Designing a minibinder against a DUF4242 domain

The binder covers several strands and the neighbouring loops of a DUF4242 domain-containing protein from Actinomycetota. It is a helical minibinder of 92 residues.

Target sequence: MFVTVIHHIHDPEGFQAAEAKALEAGLPSQVALPIHAATEDHKLGICIWEGESVDAVREVVEGAVGPWANNEYFEMHVDGLTPQLGT

Starting design: SMVRRMMRQLGLDPDDEAARRRFVEILETSFSYMDRLLEAKRNGTEEEYERIAREFREYNRRVMREAEGSRRLIYMFLAAFALALLYFLAHQ

Predicted structure:
């Protein structure tokens, strides 16, 4: 399944270093990170993960970058996605 | 360019004209939907927003169906969706 993660990054340099370290070390076999992007100022990021569950993805993401961002997790429904109204 | 950079990240050949053209087409369509959603959120009705959202979901469903069986095409679509969503979140 696919999981969308929105990163509200409060430490851009720390986040980038932690992400690089996690990817260099290798991801657990039950998850993959096909997509990641951020705004130019690196205060807002988005990732799309492939994994067994939202909980499996949350565990990996919080362990890797949790100290440097507040993260939101959304299960992707294959039949379409819509940006949320005003949160 | 951002398109070429993202193609390299996905393991695609940025000089593959057909793949690049398809990626640009998906990006332009998705960003157009984001602009329409932002406009409806700011100046429209909830009904208009929901109608545009349904159209976007139907578009995404078509693209995913066409990409079925190709990991590269699926990832290309997910990249376009992620960039469009990032754009929406940054401008809402």
């Amino acid at each position: 399944m696919f999981v969308t993660v929105i990163h509200h990054i409060h430490d851009p340099e720390g986040f980038q270093a932690a992400e690089a370290k996690a990817l260099e070390a290798g991801l657990p076999s039950q998850v993959a990170l096909p997509i990641h992007a951020a705004t130019e100022d690196h205060k807002l990021g988005i990732c799309i993960w492939e994994g067994e569950s939202v909980d499996a993805v949350r565990e990996v993401v919080e362990g890797a970058v949790g100290p440097w961002a507040n993260n939101e997790y959304f299960e992707m429904h294959v039949d379409g996605l819509t940006p949320q109204l005003g949160t | 360019s951002m398109v070429r950079r993202m193609m390299r990240q996905l393991g695609l050949d940025p000089d593959d004209e057909a793949a690049r053209r398809r990626f640009v087409e998906i990006l332009e369509t998705s960003f157009s939907y984001m602009d329409r959603l932002l406009e409806a959120k700011r100046n429209g009705t909830e009904e208009e927003y929901e109608r545009i959202a349904r159209e976007f979901r139907e578009y995404n469903r078509r693209v995913m169906r066409e990409a079925e069986g190709s990991r590269r095409l699926i990832y290309m679509f997910l990249a376009a969706f992620a960039l469009a969503l990032l754009y929406f979140l940054a401008h809402q």

All structures and binding changes here are computed, and none comes from a laboratory measurement. Each design makes substitutions in the binder and is compared with the template, the best design up to that point.

1. Does L78Y bind at least as well as the template? No, it is predicted to fall far short. Leu78, on binder helix 4, nestles against the target's Phe2, Ile35, Ile48 and Met76. Tyrosine leaves no reliable pose, perhaps because its larger ring and polar hydroxyl fit this greasy patch poorly.

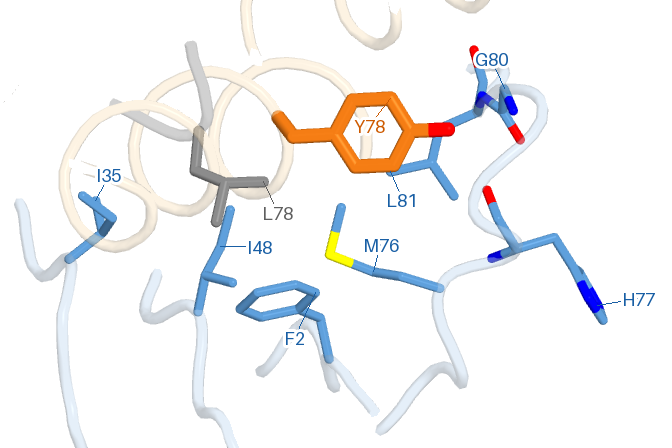
L78Y, laid onto the template's pose near target Phe2, Ile35, Ile48 and Met76, with the old side chain gray, the new one orange and target residues blue. The close-ups each come from a single predicted structure, whose polar contacts are dashed; only those that persist from model to model count as bonds in the text.

2. What is the verdict on Y75R? Unfavourable, with much weaker predicted binding. Tyr75 on helix 4 rests against the target's Phe2 and Pro34 and hydrogen-bonds to its Glu50. Arginine could in principle pair with that glutamate, yet no dependable pose emerges, suggesting that the ring's packing matters.

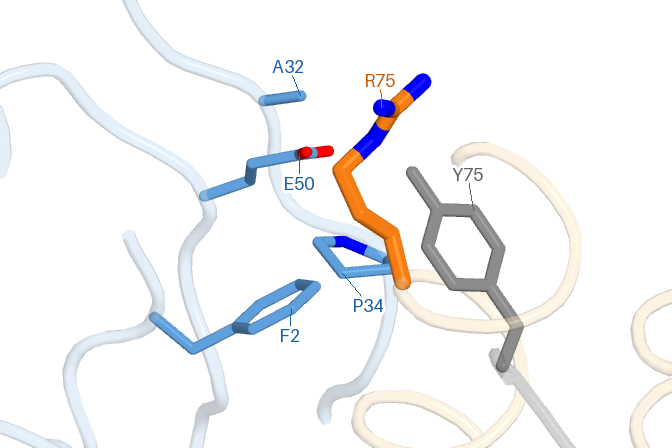
Y75R, laid onto the template's pose near target Phe2, Pro34 and Glu50.

3. Consider N60L. Does it raise, lower or preserve binding? It lowers it sharply in the prediction. Asn60 on helix 3 only grazes the target's Gly80 and Leu81, while leucine settles against target Val78 and Leu81. The binder gains contacts elsewhere too, but its Phe81 leaves target Met76. The contacts do not readily explain so large a drop.

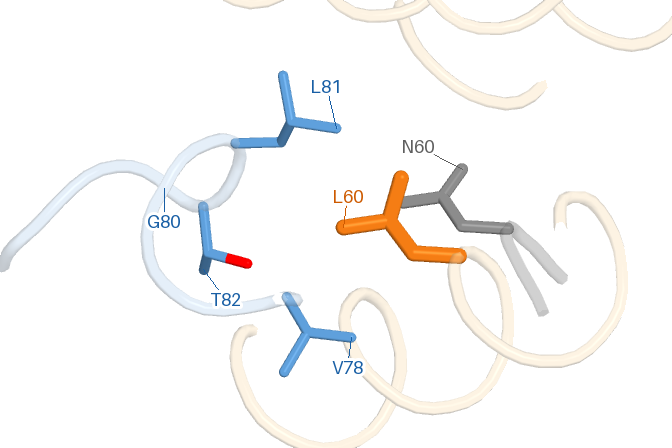
N60L beside target Val78, Gly80, Leu81 and Thr82.

4. In which direction does T29V move binding? Upward: predicted binding improves. Neither threonine nor valine at this helix 2 position keeps in touch with the target, and the binder's Tyr49, Leu85 and Phe88 lose contacts with target Pro83. The gain has no evident explanation at the interface. T29V joins the template.

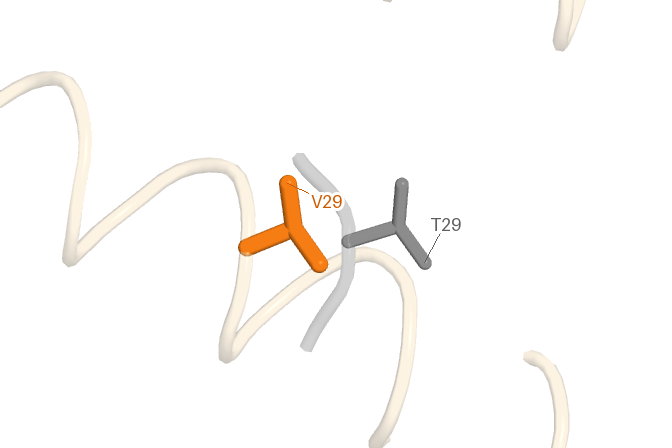
T29V, with no target residue close enough to draw.

5. True or false: F81H binds less tightly than the template? False; predicted binding is roughly equal. Phe81 on helix 4 touches the target's Met76 and Pro83. Histidine keeps Met76, trades Pro83 for Gly80 and Leu81, and hydrogen-bonds to the Leu81 backbone. The pose shifts, adding contacts with target Pro83 and Leu85 and shedding packing against its His36 and Val78. These changes may cancel, and the template stays.

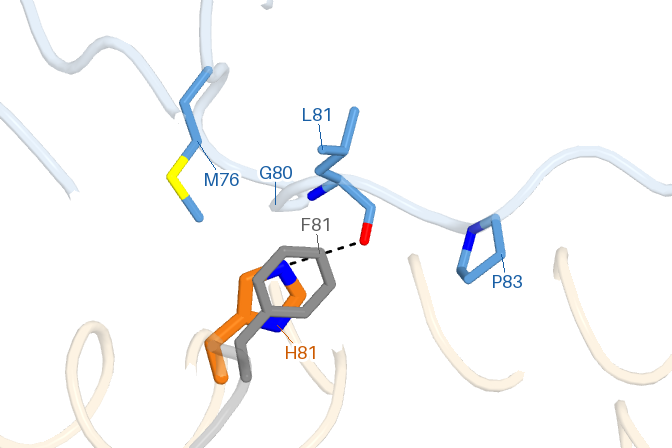
F81H among target Met76, Gly80, Leu81 and Pro83.

6. Were this template to carry L78Y, how would it fare? Far worse, by prediction. Binder Leu78 still lies against the target's Phe2, Ile35 and Ile48, and tyrosine again yields no trustworthy pose. The distant Val29 apparently makes it no easier to accommodate.

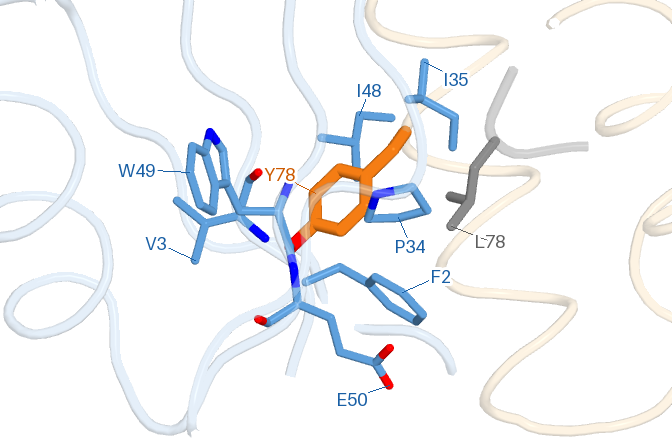
L78Y, laid onto the template's pose near target Phe2, Ile35 and Ile48.

7. Does L83M at least match the template? No, it is expected to fall short. Leu83 on helix 4 just brushes the target's Ala37, and methionine makes no lasting contact. Binder Gln9 also loses its hydrogen bond and packing with target His36, so the cost may be indirect.

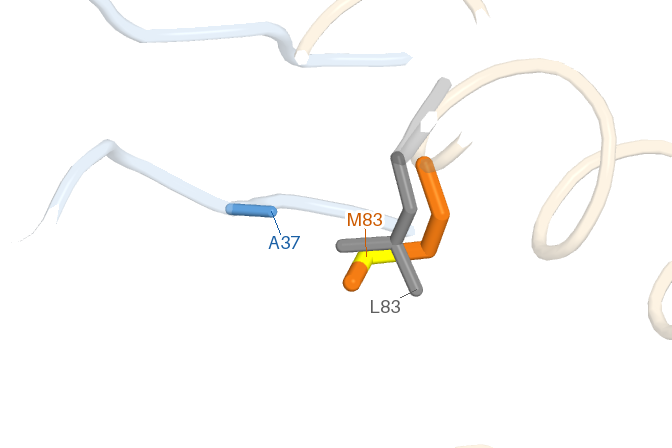
L83M near target Ala37.

8. What is the verdict on R71W with L78E? Unfavourable, with far weaker modelled binding. On helix 4, tryptophan cannot make Arg71's salt bridge to target Glu50, and glutamate brings a charge where Leu78 meets target Phe2, Ile35 and Ile48. No credible pose remains, and either substitution could be responsible.

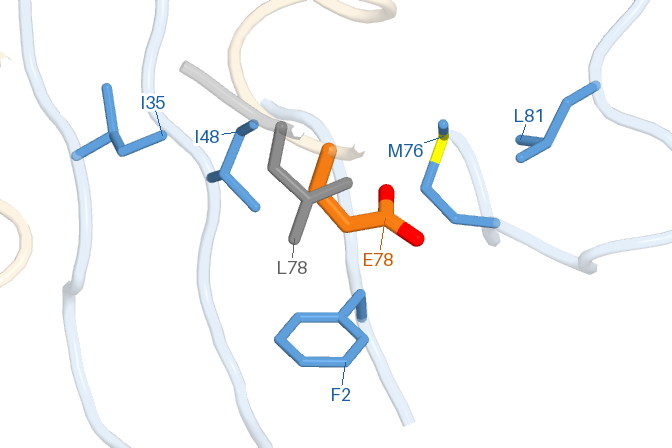
L78E near target Phe2, Ile35 and Ile48.

9. Consider E50D with R57K. Does the pair raise, lower or preserve binding? It roughly preserves predicted binding. Both helix 3 substitutions conserve charge. Binder position 50 has no persistent target contact either way, and Lys57 leans on target Thr82 as Arg57 does. Neither is carried forward.

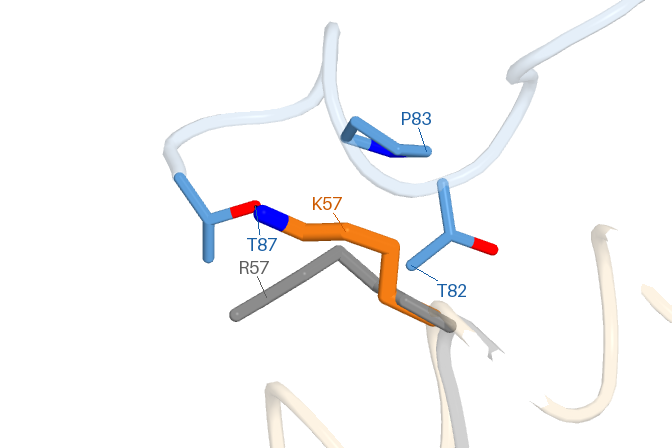
R57K near target Thr82, Pro83 and Thr87.

10. Which way does binding go with R57G and L86Q? Steeply downward in the prediction, with no reliable pose. Glycine removes the side chain touching target Thr82 and may loosen helix 3. Glutamine puts a polar amide where Leu86, on helix 4, spans the target's Ala37 to Thr39 and Leu44 to Ile46. The two effects cannot be separated here.

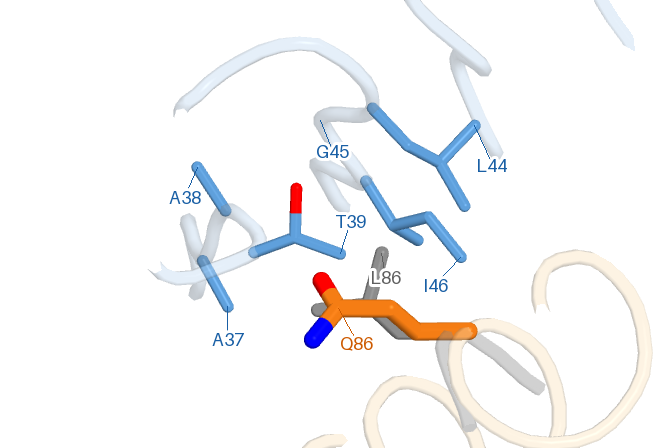
L86Q against target Ala37 to Thr39 and Leu44 to Ile46.

11. True or false: Q9F binds less tightly than the template? True, it is predicted to bind far less tightly. Gln9 on helix 1 rests against the target's His36 and hydrogen-bonds to its backbone. Phenylalanine cannot form that bond, which may be why no convincing pose appears.

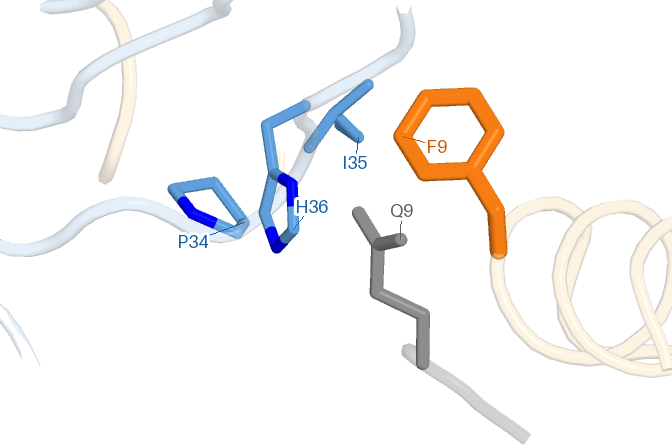
Q9F, laid onto the template's pose near target Pro34, Ile35 and His36.

12. Were the binder to carry I74L and F81H, how would it fare? Better than the template, by prediction. On helix 4, Leu74 touches target Phe2 just as isoleucine does. His81 again keeps target Met76, exchanges Pro83 for Gly80 and Leu81, and bonds to the Leu81 backbone. Binder Met34 gains target Pro83, while binder Lys41 and Glu46 reach target Leu85. Since F81H alone is neutral, I74L probably contributes, by itself or through the pairing. Both enter the template.

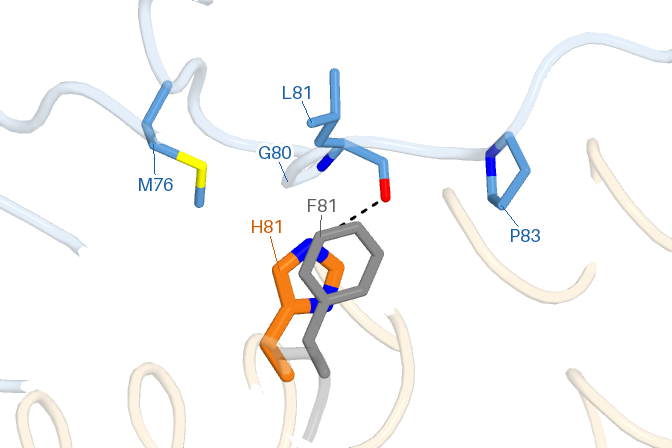
F81H beside target Met76, Gly80, Leu81 and Pro83.

13. Does E46I with L86H hold its own against the template? No, predicted binding falls well short. Ile46 on binder helix 3 keeps glutamate's contact with target Leu85. His86 retains only target Leu44 and Ile46 from leucine's broad footprint, while binder Met2 picks up target Ala37 to Thr39. Binder Arg57 and Asn60 also lose target Asp79. The poorer fit at position 86 is a plausible cause, though neither substitution is tested alone.

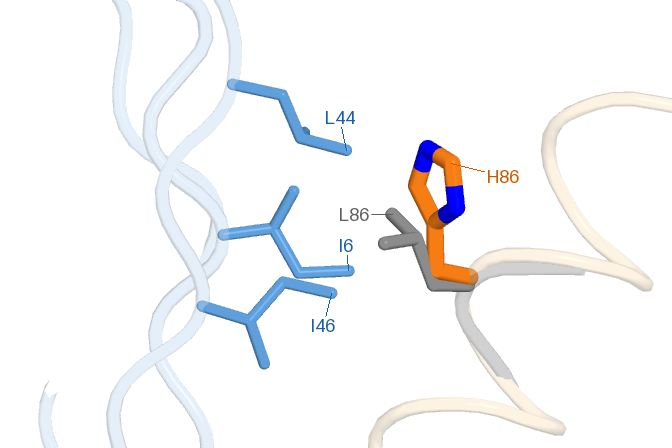
L86H near target Ile6, Leu44 and Ile46, with the old binder laid onto the new pose.

14. What is the verdict on L78Y in this template? Unfavourable, with much weaker binding predicted. Leucine's contacts with target Phe2, Ile35 and Ile48 give way to an uncertain pose. The same result in different backgrounds points to a local mismatch.

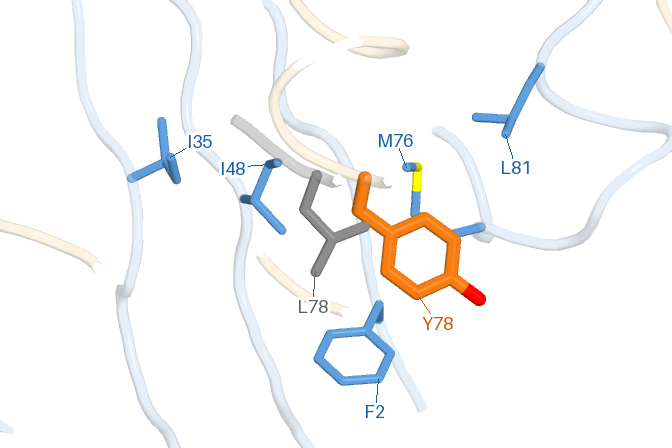
L78Y near target Phe2, Ile35, Ile48 and Met76.

15. Consider F31M. Does it raise, lower or preserve binding? It raises predicted binding. Neither side chain at this helix 2 position makes sustained contact with the target. Flexible methionine might ease the binder's internal packing, but the contacts offer no explanation. F31M is carried into the template.

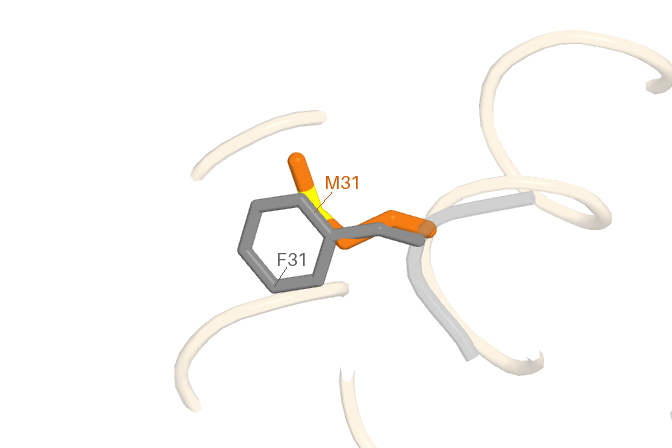
F31M, with no target residue near enough to show.

16. In which direction does A90G move binding? Downward, by a large predicted margin. Ala90 on helix 4 skims the target's Thr39 and Leu44, and glycine skims only Leu44. Despite new contacts with target Thr87 and Leu81, binder Asn60 loses target Asp79 and binder His81 loses target Met76. Glycine may destabilize the helix end and so disturb the wider interface.

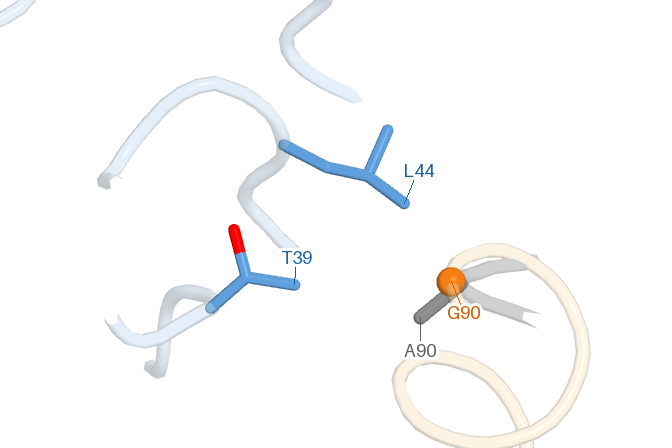
A90G near target Thr39 and Leu44.

17. True or false: Q9F binds less tightly than this template? True, its predicted binding is weaker. This time phenylalanine finds a place against the target's Pro34 and His36. However, the hydrogen bond to the His36 backbone is gone, and binder Leu10 leaves target Ile35. The ring's packing seems not to repay those losses.

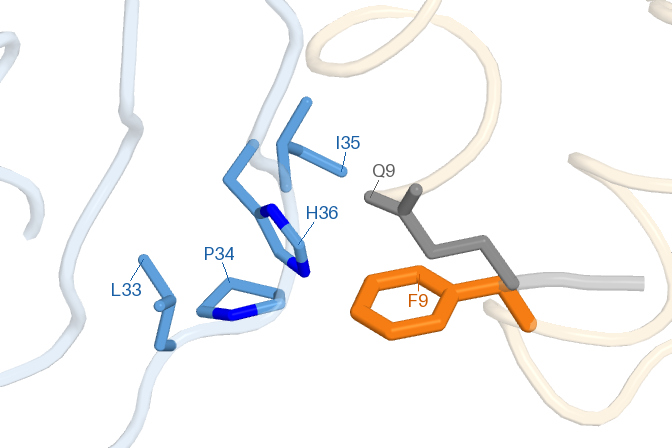
Q9F beside target Pro34, Ile35 and His36.

The best design overall is design 15, which carries T29V, F31M, I74L and F81H. It has a confidently modelled interface and is predicted to bind far better than the start.

Final design: SMVRRMMRQLGLDPDDEAARRRFVEILEVSMSYMDRLLEAKRNGTEEEYERIAREFREYNRRVMREAEGSRRLLYMFLAAHALALLYFLAHQ

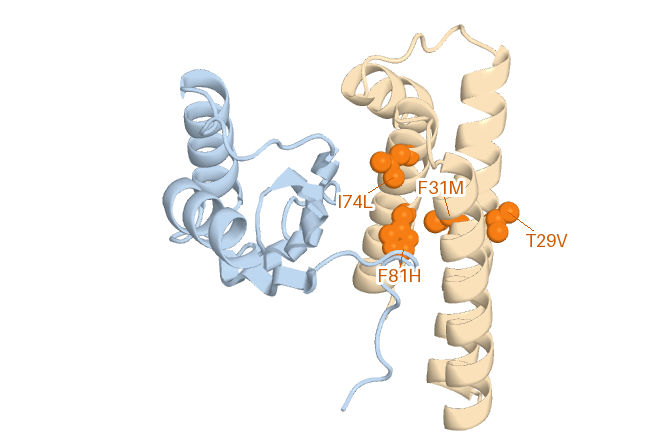
The final complex, with the target pale blue, the binder pale orange and side chains that differ from the start as orange spheres.

The predictions favor a binder that lays a largely hydrophobic helix 4 across the target's strands. Leu78 fits against target Phe2, Ile35 and Ile48, and Leu86 spans target Ala37 to Thr39 and Leu44 to Ile46. Binder Leu74 and the ring of Tyr75 cover target Phe2, with small Ala82 and with Leu85 and Leu89 extending the nonpolar face.

Polar partners complete the modelled interface. Binder Gln9 bonds to the backbone of target His36, and binder His81 to that of target Leu81. Binder Arg71 pairs with target Glu50, while binder Asn60 and Arg61 engage target Asp79. Away from the interface, the predictions prefer Val29 and Met31 in helix 2, for reasons that remain unclear.

They disfavor tyrosine at binder position 78, arginine at 75, phenylalanine at 9, leucine at 60, methionine at 83 and glycine at 90. Glutamate at 78 and polar residues at 86 also look risky, although they appear only alongside other substitutions.